# Designing a minibinder for TtuA

The target is the bacterial HTH-type transcriptional regulator TtuA.

Target sequence: MNFRHLRYFVAASEHGSFRKAGVALGVQESTISRRIRDMEDGLGSALFHRHSGGVCLTVAGQRLLSKAQKVLRYINEGAEIVDAVGRGAEGQLRVGIFSSLASGFLQDLLRTFAAEHPGVHVEVADGNPAEHVAAIRQFRLDIAFLTGTLEWPRCETTYLWSERVFVVLPEAHALARKEEVKWHDLAHETFIVSDVPPGQEVHDYLVQRVADLGHHPKIQAQFVGRDNLLTLVAIGSGLTVTSEATTAAHVPGICYRPIIGEVLPFNGVWSPKNDNPALRRFVSMAKTMARRQGVDL

Starting binder: MVKLDRKSIIKLGYFIERFMGSSYLEYLAENEDDLEILRRIGRRYRRSGEDAEEFLRSLSEEELRVLRKTNERLYKSYAIY

Folding the sequences together gives this model.
């Protein structure tokens, strides 16, 4: 039994499915299944009941889960100490994001934290909500900032700030003459979205909002990151939508217009079992900033 | 057969095609009974070979209610109001 077995075991128990655990870990289902079988053979006991809808823990599996989670936490804590020593840092904080850092609450939080805790090495990673939550549960991320009001099992979730939603337009577009736009104005426009996070989530959002008007949106995927997507808007390849933090980014040939009534709440999400002192300080700072902006915590 | 307005046909058809194999269903479903209903709908959709919007016409009132409730919980995961 090794560290990779424990990672696969915890992921399979959390997702109830070897296939879904494979997606979360970036490995094939057959690899998960084989590693779990090796683990069960080595331990002399089944850890999962297999059924047509997936897997669930045996009694032995349930008893192992709490120990496996502790082992993963201790290994990550040890790796953080070594990383910090190797760089001369006094600690490490790994942050998952699902939004722009060009302005706003999250940029201010990161800037303030860096100023008050210069000895802490901060790493930031893009990703989608499922990837970030999996990483938090395995202690590969300390905290993620996700949209919405959905609470994630075995995580703490705390509302911190909201951002308005903007359409991104070529400067010459007729709608650029308006100070703000309505969804009705956008119903027949062609939209472009990225193939990397949060592009799929923007696609989902566009379908919901344009469907409220009784229309199928015209949406084309573009296989580029956010920066190049905004340039494609300038070129006339289509419109896109973004949240307020992005609007500080100045791309020649585009403008941003708020969509009336559209607001995205953002939450901090972390594991209550994470003992990283840098995380505790970061969360405390985030809550203080949110309270100063009127959030009732 | 339950009549669906155009908005619902578009939204729920997209939801079926996008989410029936997604790990998000475990978070979006209100409870285990709903999750089992959603998984059964997904299996039937894949087996049918129909487009998602035509497939919706085959669903019972209970199945449509669960599907609609779960799509509304997706909105809560994006939290737009």
């Amino acid at each position: 039994m090794n560290f990779r077995h424990l990672r696969y075991f915890v992921a399979a128990s959390e997702h109830g499915s070897f296939r879904k655990a494979g997606v979360a870990l970036g490995v094939q289902e057959s690899t998960i299944s084989r590693r779990i079988r090796d683990m069960e053979d080595g331990l002399g006991s089944a850890l999962f009941h297999r059924h047509s809808g997936g897997v669930c823990l045996t009694v032995a599996g349930q008893r192992l889960l709490s120990k496996a989670q502790k082992v993963l936490r201790y290994i990550n804590e040890g790796a953080e100490i070594v990383d910090a020593v190797g760089r001369g840092a006094e600690g490490q904080l790994r942050v998952g994001i699902f939004s722009s850092l060009a302005s706003g609450f999250l940029q201010d939080l990161l800037r303030t934290f860096a100023a008050e805790h210069p000895g802490v090495h901060v790493e930031v990673a893009d990703g989608n909500p499922a990837e970030h939550v999996a990483a938090i549960r395995q202690f590969r991320l300390d905290i993620a900032f996700l949209t919405g009001t959905l609470e994630w099992p075995r995580c703490e979730t705390t509302y911190l700030w909201s951002e308005r939603v903007f359409v991104v337009l070529p400067e010459a577009h007729a709608l650029a003459r308006k100070e703000e736009v309505k969804w009705h104005d956008l119903a027949h426009e062609t939209f472009i979205v990225s193939d990397v996070p949060p592009g799929q989530e923007v696609h989902d959002y566009l379908v919901q909002r344009v469907a409220d008007l009784g229309h199928h949106p015209k949406i084309q995927a573009q296989f580029v990151g956010r920066d190049n997507l905004l340039t494609l808007v300038a070129i006339g390849s289509g419109l896109t939508v973004t949240s307020e933090a992005t609007t500080a980014a100045h791309v020649p040939g585009i403008c941003y217009r708020p969509i009336i009534g559209e607001v995205l709440p953002f939450n901090g999400v972390w594991s209550p079992k994470n003992d990283n002192p840098a995380l505790r300080r970061f969360v405390s700072m985030a809550k203080t900033m949110a309270r100063r902006q009127g959030v009732d915590l | 057969m339950v009549k669906l307005d155009r908005k619902s046909i578009i939204k729920l058809g997209y939801f079926i095609e996008r989410f029936m194999g997604s790990s998000y269903l475990e978070y979006l479903a209100e409870n285990e009974d709903d999750l089992e209903i959603l998984r059964r709908i997904g299996r039937r959709y894949r087996r049918s070979g129909e487009d998602a919007e035509e497939f919706l016409r085959s669903l019972s009132e209970e199945e449509l209610r669960v599907l609609r409730k779960t799509n509304e919980r997706l909105y809560k995961s994006y939290a737009i109001y």

All structures and binding effects described here, however believable, come from computation rather than measurement.

## The binder's last helix and second helix

What happens with the binder edits Y75R and S77R? In the last helix, Y75 hydrogen-bonds to target Q208 and R209, and S77 rests against target L150.

The candidate ranks better and becomes the working design. R75 keeps a hydrogen bond to Q208 and forms a salt bridge with target D212, though it sits near the positive R209. R77 hydrogen-bonds along the target's T147–L150 stretch and reaches W152. Either arginine could account for the predicted gain.

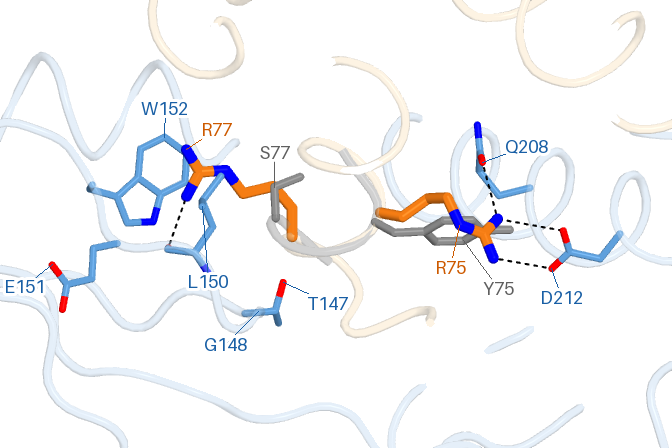
S77R and Y75R, with old side chains gray, new ones orange, and target residues including L150, W152, Q208 and D212 blue. Dashes in these pictures mark polar contacts in a single prediction; the text goes by what most predictions agree on, which may be fewer bonds.

Do the hydroxyls removed by Y27F and Y78F matter? Binder Y27, in the second helix, touches target A130, V133 and W152. Y78 lies against target E201, D204 and Y205, hydrogen-bonding to D204.

Computed binding is about level, and neither edit is kept. F27 adds contact with target R137, while F78 only leans on D204. Both hydroxyls may be dispensable, or opposing effects may cancel.

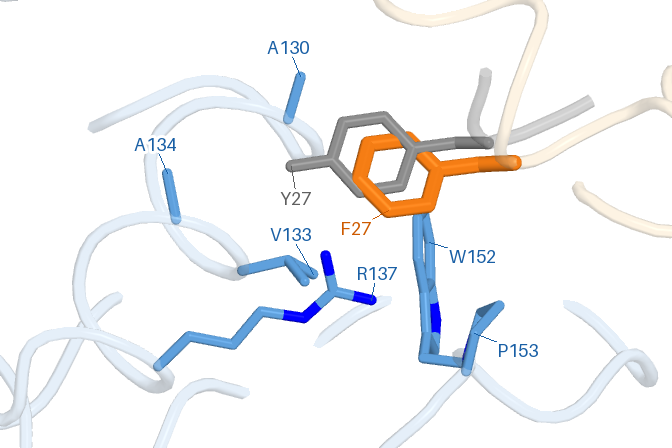
Y27F beside target A130, V133, R137 and W152.

How does the binder respond to S23M with R73K? S23 grazes target H15, and R73 sits against target L150.

Predicted affinity is much lower. M23 reaches target A130 and K73 still meets L150, but binder Y24 leaves target W152, K76 leaves L150, and R77 loses its backbone hydrogen bond to target T147. The pair seems to loosen the hold on this target loop.

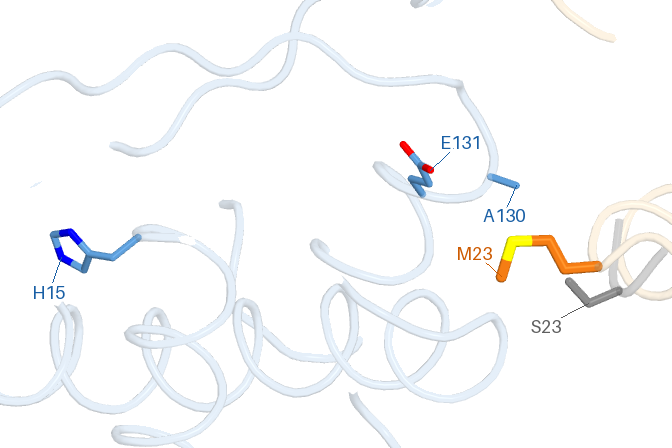
S23M with target H15, A130 and E131.

## The target's Q200–D212 helix and the nearby loop

What follows from K11F and E26S? K11, in the binder's first helix, touches target Q208 and A211 and forms a salt bridge with D212. E26 touches target H15.

The result is a large predicted loss. F11 keeps the packing but cannot pair with D212, and S26 makes no lasting contact. Binder Y24 gains a hydrogen bond to target E201, while R77 loses one to target L150. The missing charge pair is a plausible cause, though not isolated here.

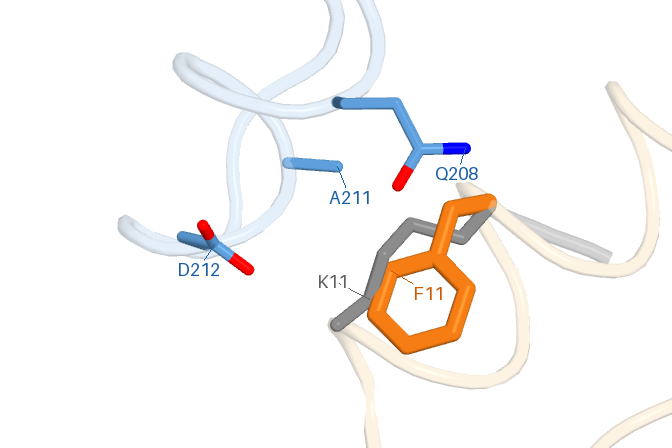
K11F facing target Q208, A211 and D212.

What if R75T and R77F replace the new arginines? R75 engages target Q208 and D212, while R77 hydrogen-bonds to target T147, G148 and L150.

This candidate ranks worse than the working design. T75 falls out of steady contact. F77 still covers target L150 and W152 but makes none of those hydrogen bonds, suggesting that packing alone cannot replace the arginines' polar contacts.

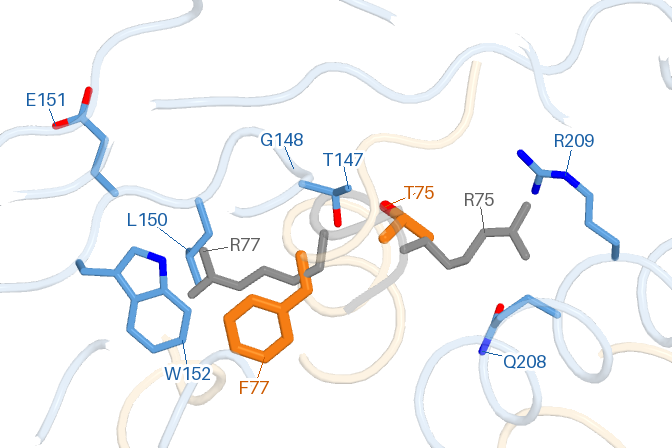
R77F and R75T near target L150, W152, Q208 and R209.

How do Y14L and E26D fare together? Binder Y14 hydrogen-bonds to target Q200, H203 and D204 and lies against V207, while E26 meets target H15.

Computed binding goes down sharply. L14 retains only V207, the shorter D26 lets go of H15, and binder R77 loses its hydrogen bonds, although A79 picks one up with target T147. Leucine probably serves the nonpolar part of this site while leaving its polar groups without a partner.

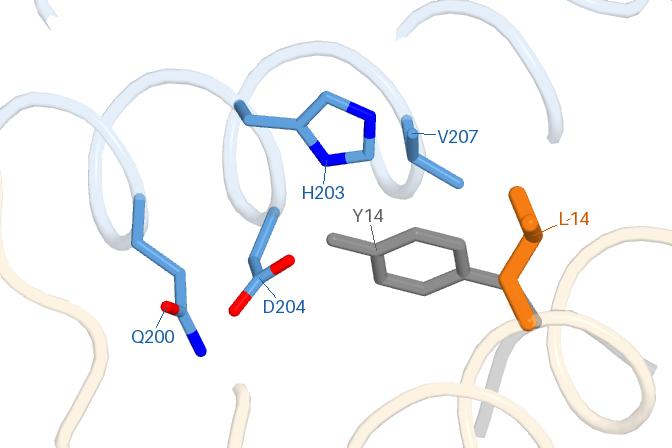
Y14L against target Q200, H203, D204 and V207.

What is the effect of R18M with F19Y? R18 rests on target Q200 and forms a salt bridge with D204, which binder F19 only brushes.

The candidate ranks far worse. Y19 now hydrogen-bonds to D204, but M18 hardly reaches Q200, and the binder shifts, shedding contacts with target V133, L150 and W152. A neutral hydroxyl may be a poor substitute for a positive charge beside D204.

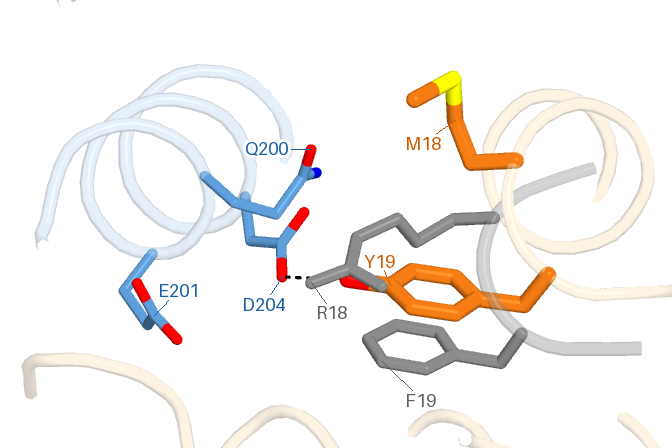
R18M and F19Y with target Q200, E201 and D204.

Where do R77E and Y78H lead? R77 follows the target loop from T147 to W152, and Y78 contacts target E201, D204 and Y205.

They bring a large predicted loss. The binder settles differently, with E77 still hydrogen-bonding to the loop but missing W152, and H78 touching only D204. Reduced packing may be responsible, as may an added negative charge near an already acidic surface.

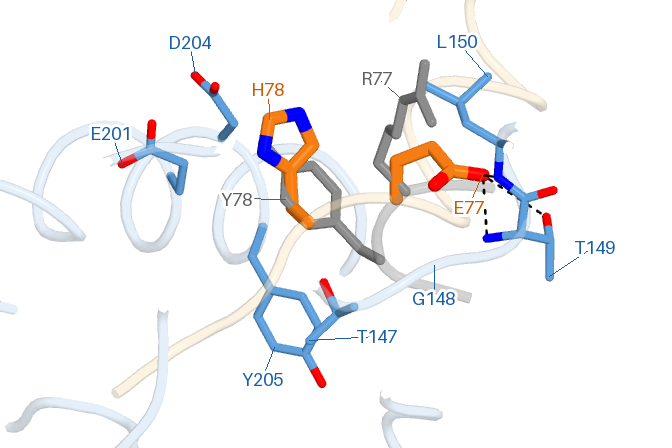
R77E and Y78H among target T147–L150, E201, D204 and Y205.

What comes of pairing K7L with Y14Q? Binder K7 hydrogen-bonds to the backbone of target D212, and Y14 spans target Q200, H203, D204 and V207.

Predicted affinity is far lower. The binder cannot be placed reliably, so there are no new contacts to interpret. Glutamine can hydrogen-bond but lacks tyrosine's broad ring, which may matter here, although K7L could contribute too.

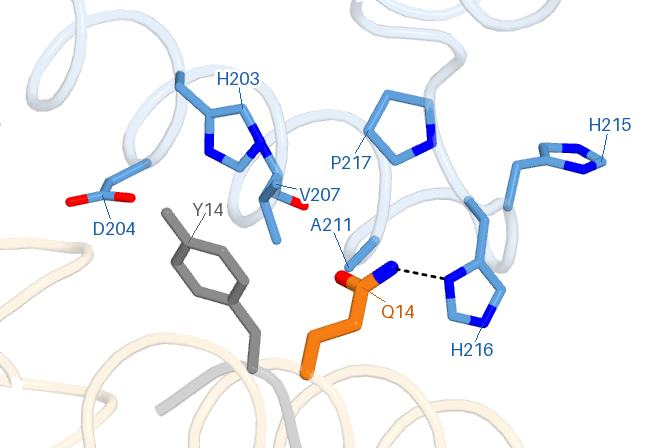
Y14Q with target residues including H203, D204 and V207.

What do R46E and R77G do? Binder R46 has no stable target partner, whereas R77 hydrogen-bonds along the target loop and covers L150 and W152.

Computed binding goes down, so the working design stands. E46 also stays out of contact, G77 makes only a backbone hydrogen bond with target T149, and the binder moves. Glycine removes side-chain packing and may loosen the helix, but an indirect effect of the charge reversal remains possible.

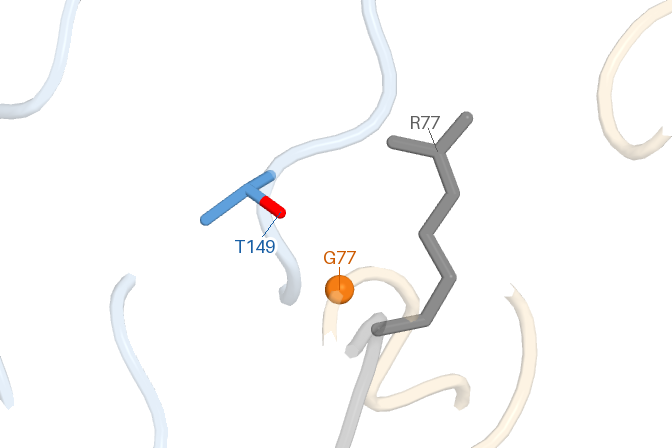
R77G near target T149, with the old binder laid onto the new pose.

## The binder's tail and aromatic contacts

How does Y78F fare alongside A79G? Y78 lies on target E201, D204 and Y205, with a hydrogen bond to D204, and A79 touches target P265.

Predicted affinity is higher, and both edits join the working design. F78 keeps the ring's packing without the hydrogen bond, while G79 just skims target G148, V263 and P265. Glycine's flexibility may help the ring settle, since F78 reaches only D204 in the earlier candidate that retains A79. Neither edit is tested alone, however.

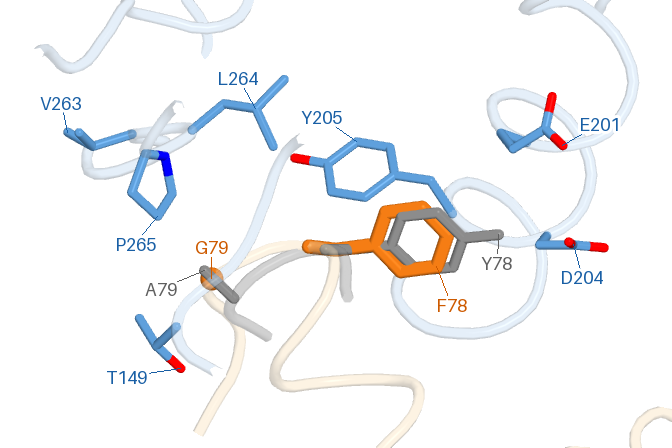
Y78F and A79G beside target E201, D204, Y205 and P265.

Does Y27F make a difference when paired with S22T? Binder S22 sits in a loop without lasting target contact, and Y27 now touches target A130, V133, R137 and W152.

The ranking is essentially unchanged, and the edits are dropped. T22 remains unengaged, F27 keeps the same neighbours and adds target P153, and binder Y24 loses A130. As before, the ring appears to matter more than its hydroxyl.

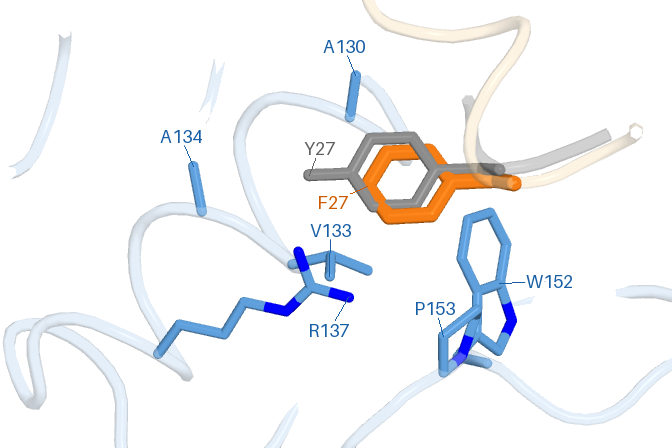
Y27F among target A130, V133, R137, W152 and P153.

What about R6K and I80L? R6 hydrogen-bonds to the backbone of target G214, and I80, in the binder's tail, rests on target Y205 and R209.

Computed binding holds roughly steady, leaving the working design as it is. K6 and L80 reproduce the old contacts, so these sites seem to accept side chains of similar chemistry.

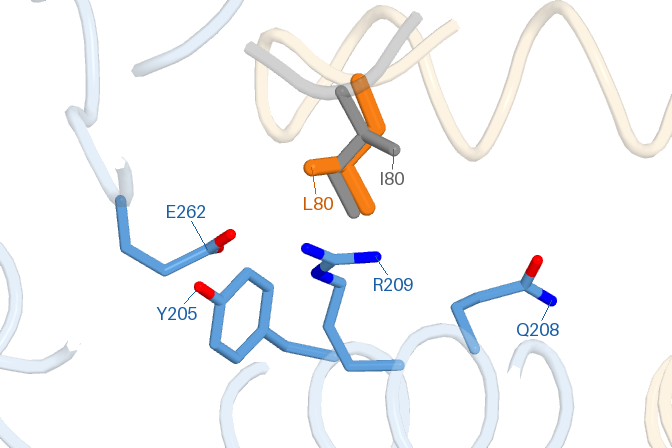
I80L near target Y205, Q208, R209 and E262.

How do Y14E and Y24I compare with the tyrosines they replace? Y14 sits on the target helix around H203 and D204, and Y24 contacts target A130 and W152.

This candidate ranks far worse and is set aside. Its position on the target is too uncertain for contacts to explain the result. Glutamate would plausibly be repelled by D204, and both edits remove an aromatic surface.

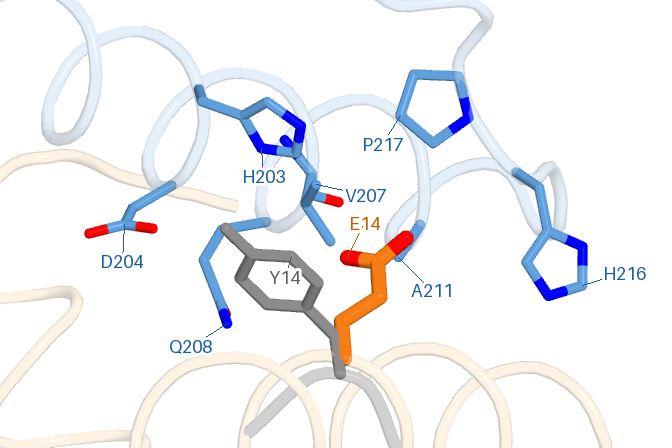
Y14E near target H203, D204 and V207, with the variant laid onto the earlier design's pose.

## The whole interface

The best design carries Y75R, S77R, Y78F and A79G, and ranks far better than the starting binder.

Final binder: MVKLDRKSIIKLGYFIERFMGSSYLEYLAENEDDLEILRRIGRRYRRSGEDAEEFLRSLSEEELRVLRKTNERLRKRFGIY

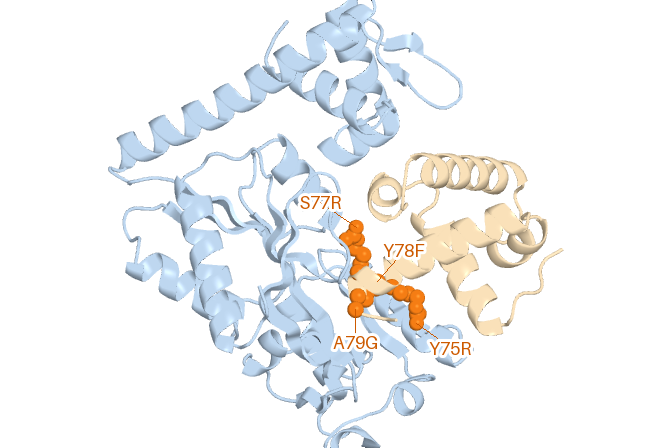
The final complex, with the target pale blue, the binder pale orange and side chains that differ from the start as orange spheres.

The predictions favor a binder that holds both the target's Q200–D212 helix and its T147–W152 stretch. On the binder's first helix, that means tyrosine at 14, combining a ring with hydrogen bonding, and positive side chains at 11 and 18, facing target D212 and D204. Near the binder's end, they favor arginines at 75 and 77, and phenylalanine at 78 followed by glycine.

Binder position 27 appears to accept tyrosine or phenylalanine, 6 arginine or lysine, and 80 isoleucine or leucine. Because edits come in pairs, these individual preferences remain inferences. The predictions argue against removing the ring at 14, giving up the salt bridges, or trading contacts along the target loop for a new one elsewhere.